Editing a nanobody against a DUF3806 domain

A surface crowded with carboxylates is awkward to bind, because each acid that is covered loses water and needs a polar partner in its place. The site on this DUF3806 domain-containing protein, from an Alphaproteobacteria bacterium, mixes such acids with basic and aromatic side chains, across both helices and loops. All structures and binding effects described here are computed, not measured.

Target: MQALTKDDLARLETARMVVSDLVRAQLGDAAASSIDLAVLQTLLDRKVPAPDETYKLQCMGIVFGDLLCARTRFEWRIVDDEYGRDPTLVYSGKAFQFNVLTAISKRVENGEDIDLVDMADWALERAEAGAGAEVH

Starting nanobody: EVQLAESGGGLVEPGGSLRLSCAASGRGVSPFSAGWGRQAPGKQRELVATIYRSGRISYVDSVKGRFTISRDNAKNTVYLQMNSLKPEDTAVYYCNAIDYFSSESDYDSWGQGTQVTVSS

Co-folded model of the target and the binder:
Amino acid sequence: MQALTKDDLARLETARMVVSDLVRAQLGDAAASSIDLAVLQTLLDRKVPAPDETYKLQCMGIVFGDLLCARTRFEWRIVDDEYGRDPTLVYSGKAFQFNVLTAISKRVENGEDIDLVDMADWALERAEAGAGAEVH
Amino acid sequence: EVQLAESGGGLVEPGGSLRLSCAASGRGVSPFSAGWGRQAPGKQRELVATIYRSGRISYVDSVKGRFTISRDNAKNTVYLQMNSLKPEDTAVYYCNAIDYFSSESDYDSWGQGTQVTVSS
Repeated sequence: MQALTKDDLARLETARMVVSDLVRAQLGDAAASSIDLAVLQTLLDRKVPAPDETYKLQCMGIVFGDLLCARTRFEWRIVDDEYGRDPTLVYSGKAFQFNVLTAISKRVENGEDIDLVDMADWALERAEAGAGAEVH
Repeated sequence: EVQLAESGGGLVEPGGSLRLSCAASGRGVSPFSAGWGRQAPGKQRELVATIYRSGRISYVDSVKGRFTISRDNAKNTVYLQMNSLKPEDTAVYYCNAIDYFSSESDYDSWGQGTQVTVSS
């Protein structure tokens, strides 16, 4: 796994802009300037983005990852393996990584409801215990 | 580490009821988030019902109003009460503790499940 390049950072910034636009359209400017878990949850409850909008769903995952990084020891890293090259959360000092892009997109695509608070609590609990995939 | 065991499947007539149980072991007493999935022959597994540690519950549309998921924290057990069963509910039912890690739903990782058959 690697640090983010300039292109990777630009990809994250584009995703933040996509989600800000979605939030603005659904909830107005005030919500778009202060996106938290509750704002993201509201969009998912309204089925925004739609289940077939994979790119926008992955953008939601990136902003969810930002919220985790801001409040925990999660950090953005690049994981480039046989499944692809993705920005991924890693937990500082632990062998734990979490692909937030696919965690949201695959569940929404399958028609599953998501509880972002539960997902965040699960991720932190697993990371603190040192469980999960080994950091490479 | 949580280990889960499903039980309660069987043969039932259309309109009948079954209650599935998913017992957790190897873990402390904390509430956990769990789901029930099912797989009919020749089909992909689908999520049916989820109960989160917060108590929030979700269902797929095809079972809303007929199935009820619940949890008994004292017994570390999650239940799926299935009422008004239909032939299309026939499947192997699997429980799992919610795992957001890779969203990989590999049958080999879920064990054998419990068979539910709805037939005249």

Residues are numbered sequentially along each chain, without an antibody numbering scheme. At the start, the binder's CDR2 faces the acids: Y52 lies against target D115 and D118, R53 pairs with target E125, and R56 with target D45. In CDR3, binder Y100 and F101 rest on an aromatic patch around target W122. Each design edits the template, meaning the best sequence so far.

The first design makes F101I in CDR3, and its complex is predicted to be tighter than the template's. Isoleucine packs against target F96 and W122, just as phenylalanine did. A branched aliphatic group may fit between these rings more comfortably, though the unchanged partners do not explain the gain. F101I is carried forward.

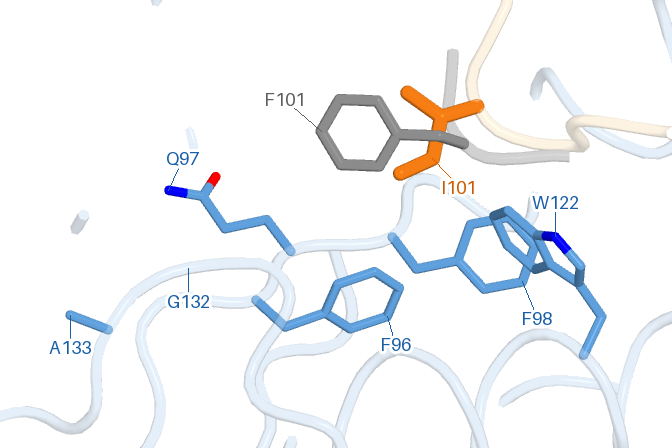
F101I near target F96, F98 and W122, with the old side chain gray, the new one orange and target residues blue. The close-ups each come from a single predicted structure, whose polar contacts are dashed; some don't hold up in repeat predictions, and the text doesn't count them.

For Y52H with Y100D, predicted binding is lower. Binder Y52 hydrogen-bonds to the backbone of target D113, while Y100 packs against target F98, R107, D118, M119 and W122 and hydrogen-bonds to D118. The variant cannot be placed reliably. Aspartate would bring a negative charge near D118, but either edit could be responsible.

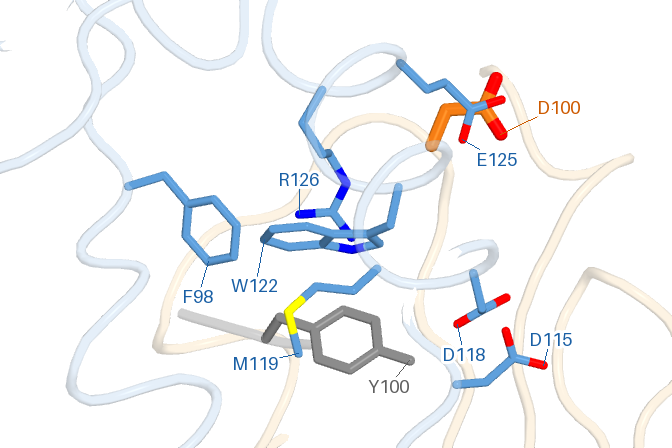
Y100D, laid onto the earlier pose, near target F98, D118, M119 and W122.

Next come D99Y and I101V in CDR3, and modelled binding goes down. In the template, the backbone of D99 hydrogen-bonds to target R107, and I101 covers target F96 and W122. No dependable pose emerges. Removing the charge or shortening the hydrophobic side chain might each carry a cost.

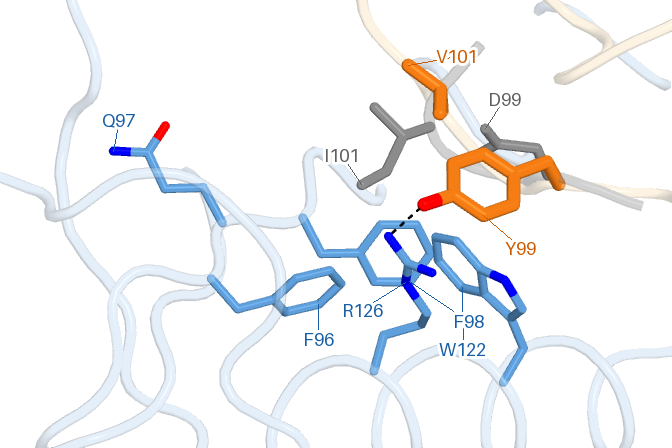
D99Y and I101V near target F96, F98 and W122.

R56T, compared with the template, is predicted to reduce affinity sharply. This CDR2 arginine forms a salt bridge with target D45 and lies against D115. The variant's placement is uncertain, but threonine has neither the reach nor the charge that plausibly suits these acids.

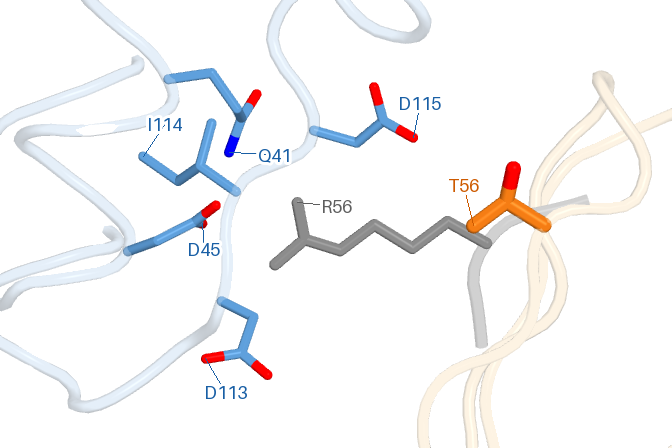
R56T near target D45, D113 and D115.

The pair S54A and Y100R roughly matches the template in predicted binding, but in a different pose. Binder position 54, in CDR2, trades a hydrogen bond to target D115 for contact with E82. R100 leaves the tyrosine's site, forming a salt bridge with target D81 and touching Y83 and T102. The tie therefore says little about whether arginine could replace tyrosine in the original arrangement. The template stays.

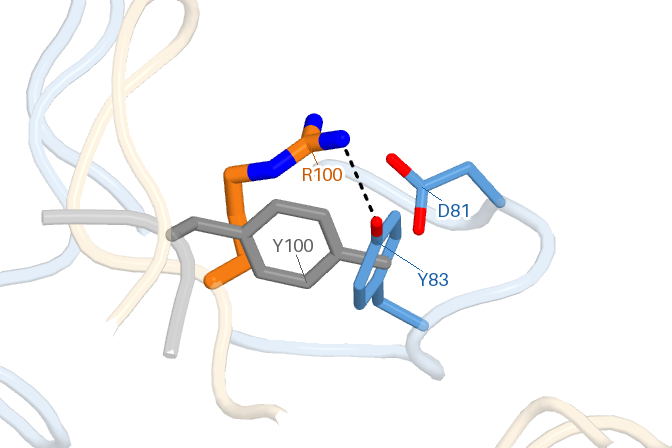
Y100R near target D81 and Y83, with the old binder laid onto the new pose.

With D99R alone, the complex is likely looser than the template's, and its geometry is unresolved. The aspartate bonds to target R107 through its backbone, which arginine could also do, so that contact does not explain the loss. An acid may help shape CDR3 or complement the nearby positive charge.

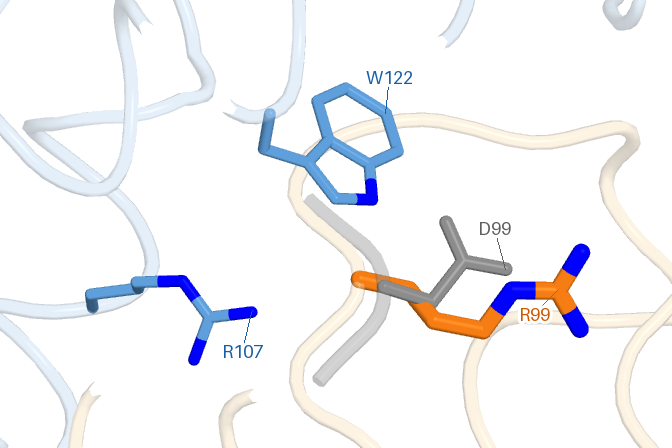
D99R near target R107 and W122.

For R56S with I98L, predicted binding is much lower, with no reliable pose. Serine gives up the charge that paired with target D45, while leucine alters a CDR3 residue whose backbone bonds to target W122. The drop resembles that of R56T, suggesting that losing the arginine is enough, although I98L may contribute.

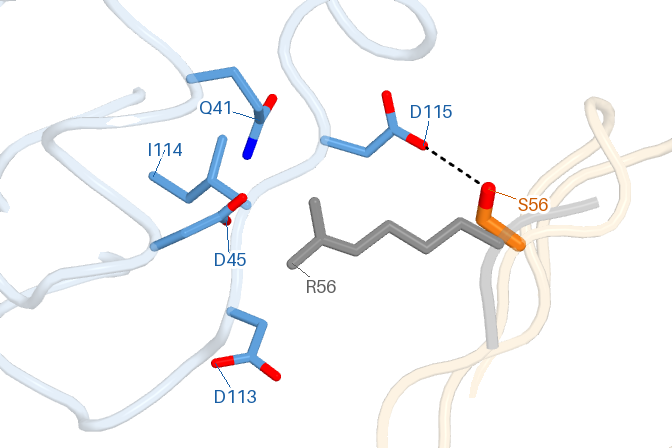
R56S near target D45, D113 and D115.

Combining S33Y and D99S sends modelled binding far down. Binder S33, in CDR1, hydrogen-bonds to target D118, where a tyrosine ring might be too bulky, and D99S again removes the acid that bonds through its backbone to target R107. Without a trustworthy pose or separate variants, the effects cannot be divided.

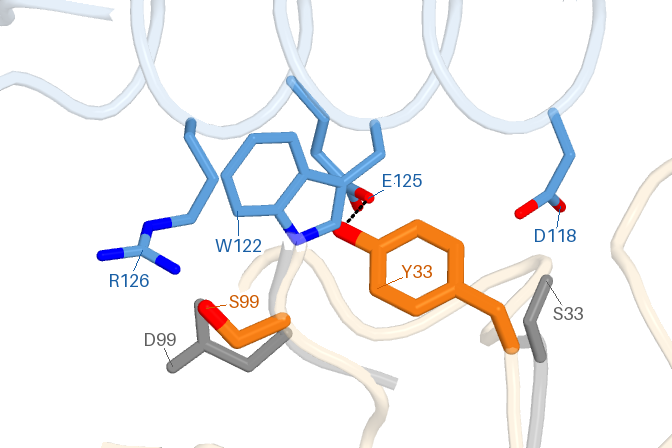
S33Y and D99S near target D118, W122 and E125.

Y52A with E104I is predicted to reduce affinity, and the variant finds no convincing placement. Alanine removes the ring that covers target D115 and D118, whereas binder E104, in CDR3, only grazes target N110 and E112. The tyrosine looks like the greater loss, though this design does not isolate it.

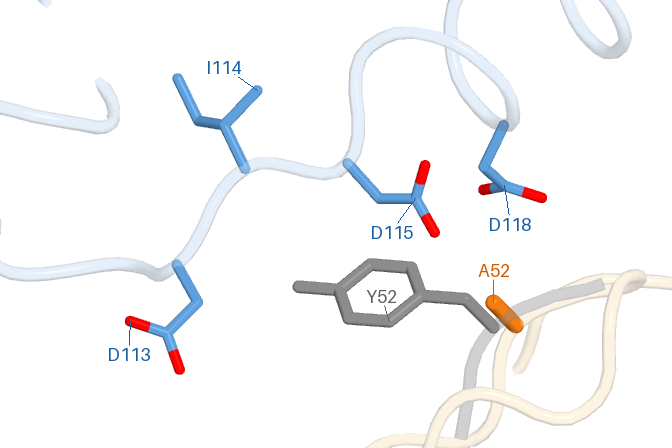
Y52A near target D113, D115 and D118.

S54R outperforms the template by a wide margin in the predictions. Serine hydrogen-bonded to target D115; arginine extends along target V117 and forms a salt bridge with D121. Its long aliphatic stem and charged tip appear well matched to a hydrophobic residue beside an acid.

The neighbors adjust too. Binder R56 exchanges target D45 for D113, and Y52 gains packing and a hydrogen bond with D113, while hydrogen bonds from binder S58 to target D113 and from the Y100 backbone to target R107 disappear. S54R joins F101I in the template.

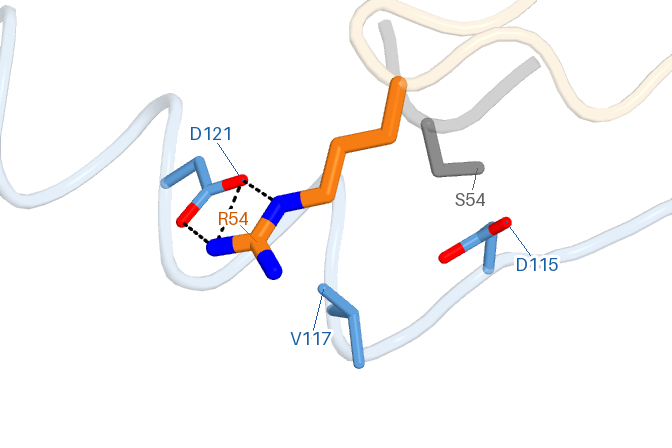
S54R near target D115, V117 and D121.

The complex bearing Y52K is likely far looser than the template's. Lysine keeps contact with target D118 but loses the tyrosine's hydrogen bonds to D113 and its packing on D113 and D115. Binder R56 and S58 also let go of this stretch. Positive charge alone is evidently insufficient here: the ring and hydroxyl may organize the surrounding CDR2 contacts.

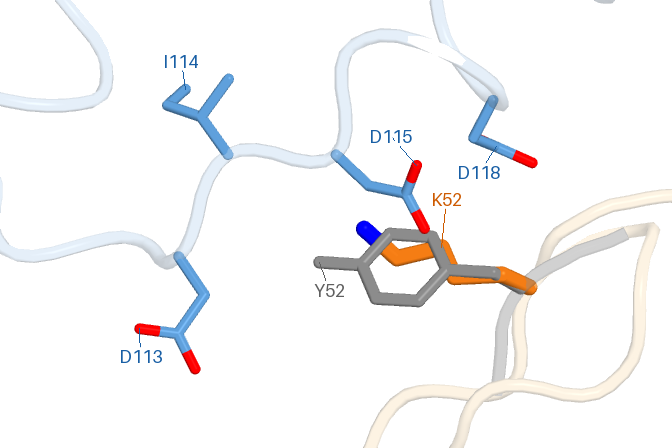
Y52K near target D113, D115 and D118.

For I98R, predicted binding is much lower. The isoleucine only brushes target W122. Arginine gains a salt bridge with target E112 and a hydrogen bond to the D113 backbone, but approaches the like charge of target R107. The pose shifts, separating binder Y52 and S58 from their packing on D113, and binder I101 from target F96. The new salt bridge seems to come at the expense of established contacts.

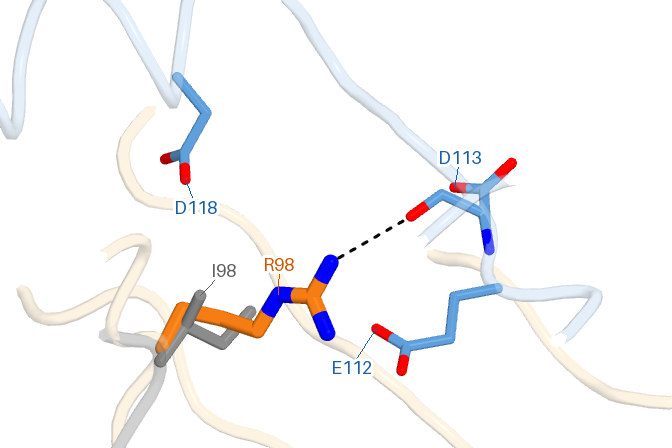
I98R near target E112, D113 and D118.

Pairing G28P with I98R also takes modelled binding far below the template. Binder position 28, in CDR1, makes no lasting target contact as either residue. R98 again pairs with target E112 close to R107, and the packing of binder S58 and I101 on target D113 and F96 is again lost. Proline offers no apparent rescue.

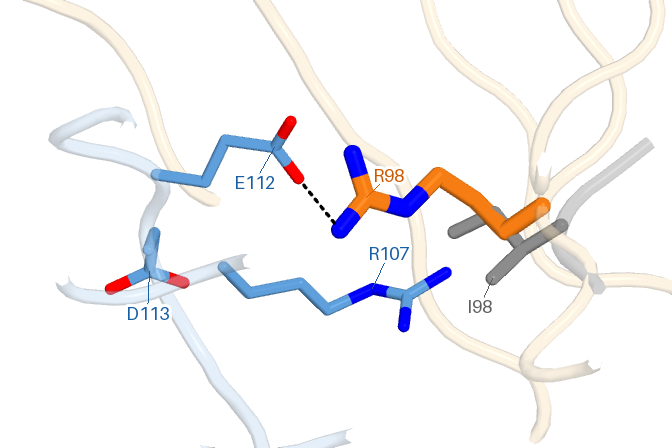
I98R near target R107, E112 and D113.

S58G with Y100S is predicted to reduce affinity greatly, leaving the pose undetermined. Glycine removes a small CDR2 side chain resting on target D113. Serine at 100 keeps a hydroxyl but could hardly span target F98, M119 and W122 as tyrosine does. That lost surface is a plausible cause, though the edits are not separated.

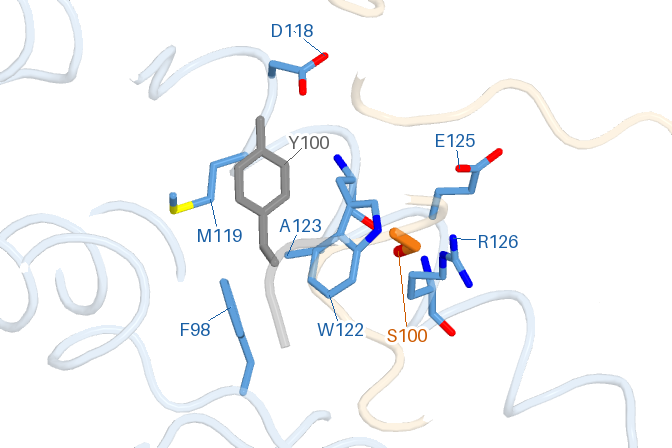
Y100S, laid onto the earlier pose, near target F98, D118, M119 and W122.

S103P about matches the template in predicted binding. This CDR3 serine scarcely reaches target K106, whereas proline packs against it, and the binder's Y100 backbone regains its bond to target R107. The added contacts bring no clear benefit, and the edit is not kept.

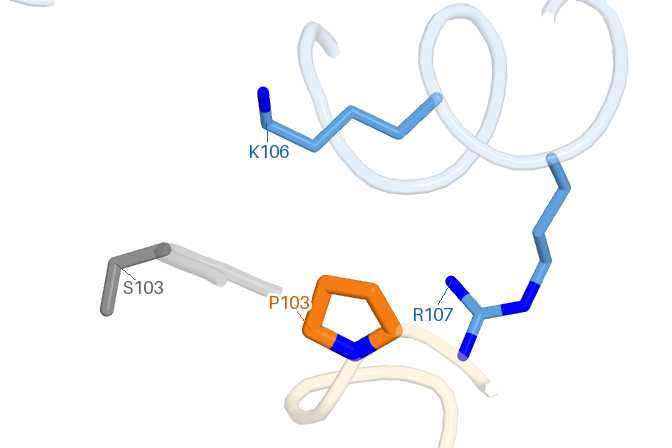
S103P near target K106 and R107, with the old binder laid onto the new pose.

With E104D, the complex is likely no different in strength from the template's. Glutamate makes only a glancing contact with target K106 in this template, and the shorter aspartate has no steady partner. Binder R53 gains a salt bridge with target D118, but the template stays as it is.

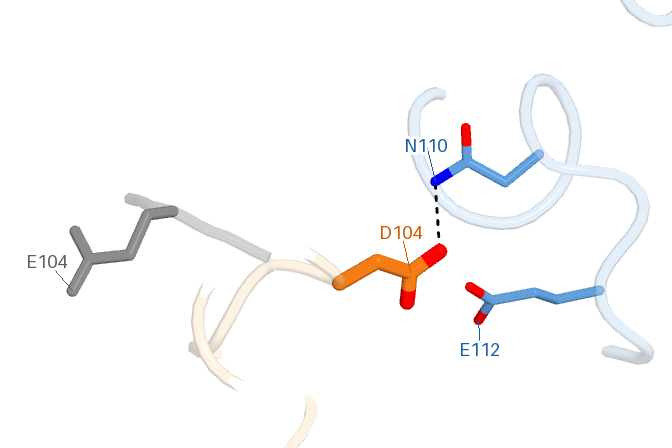
E104D near target N110 and E112, with the old binder laid onto the new pose.

For I98R together with E104D, predicted binding is higher. In place of isoleucine's light touch on target W122, R98 packs against target R107 despite their like charges, and does not pair with E112 as it did before. D104, whose predecessor grazed target K106, now rests on target Y83. Binder Y107 gains packing on target K106 and R107 and a hydrogen bond to N110, while binder Y52 loses its packing on target D113.

In the predictions I98R alone is strongly harmful and E104D alone is neutral, so the gain belongs to the combination. Perhaps the shorter acid lets CDR3 settle into a shape that accommodates the arginine. Both edits are kept.

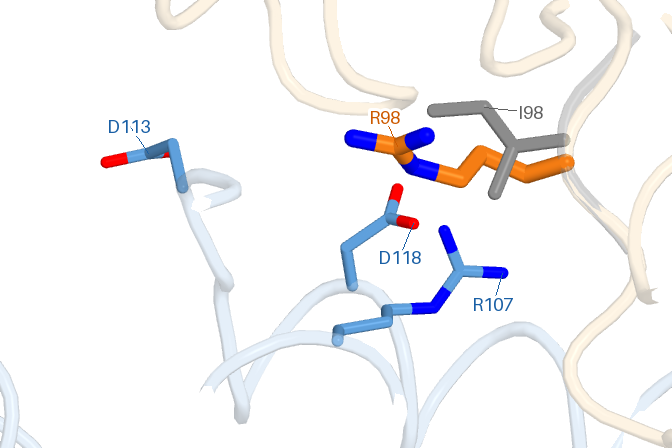
I98R near target R107, D113 and D118.

The best design overall carries S54R, I98R, F101I and E104D. It is predicted to bind far better than the starting nanobody, with a confidently modelled interface.

Final nanobody: EVQLAESGGGLVEPGGSLRLSCAASGRGVSPFSAGWGRQAPGKQRELVATIYRRGRISYVDSVKGRFTISRDNAKNTVYLQMNSLKPEDTAVYYCNARDYISSDSDYDSWGQGTQVTVSS

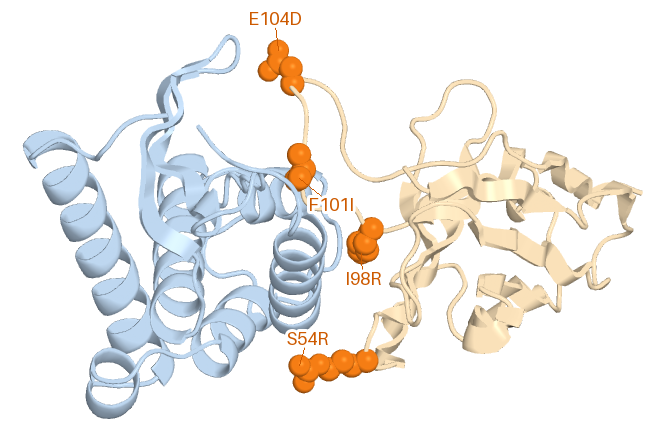
The whole final complex, with the target pale blue, the binder pale orange and the side chains that differ from the start as orange spheres.

Against this target, the predictions favor long, positive CDR2 side chains facing the acids: binder R54 reaching past target V117 to D121, R56 at D113 and D115, and the unvaried R53 at E125. Among them, position 52 does best as tyrosine, which both packs and hydrogen-bonds. In CDR3, they favor keeping Y100 across target F98, M119 and W122, isoleucine at 101 against target F96 and W122, and aspartate at 99. Binder Y107 extends the interface over target K106 through E112.

They disfavor short polar residues at binder position 56, lysine at 52 and arginine at 99, and designs that shrink Y100 also fare worse. Arginine at 98 is favored only alongside aspartate at 104. An added salt bridge appears worthwhile here only when the surrounding packing survives.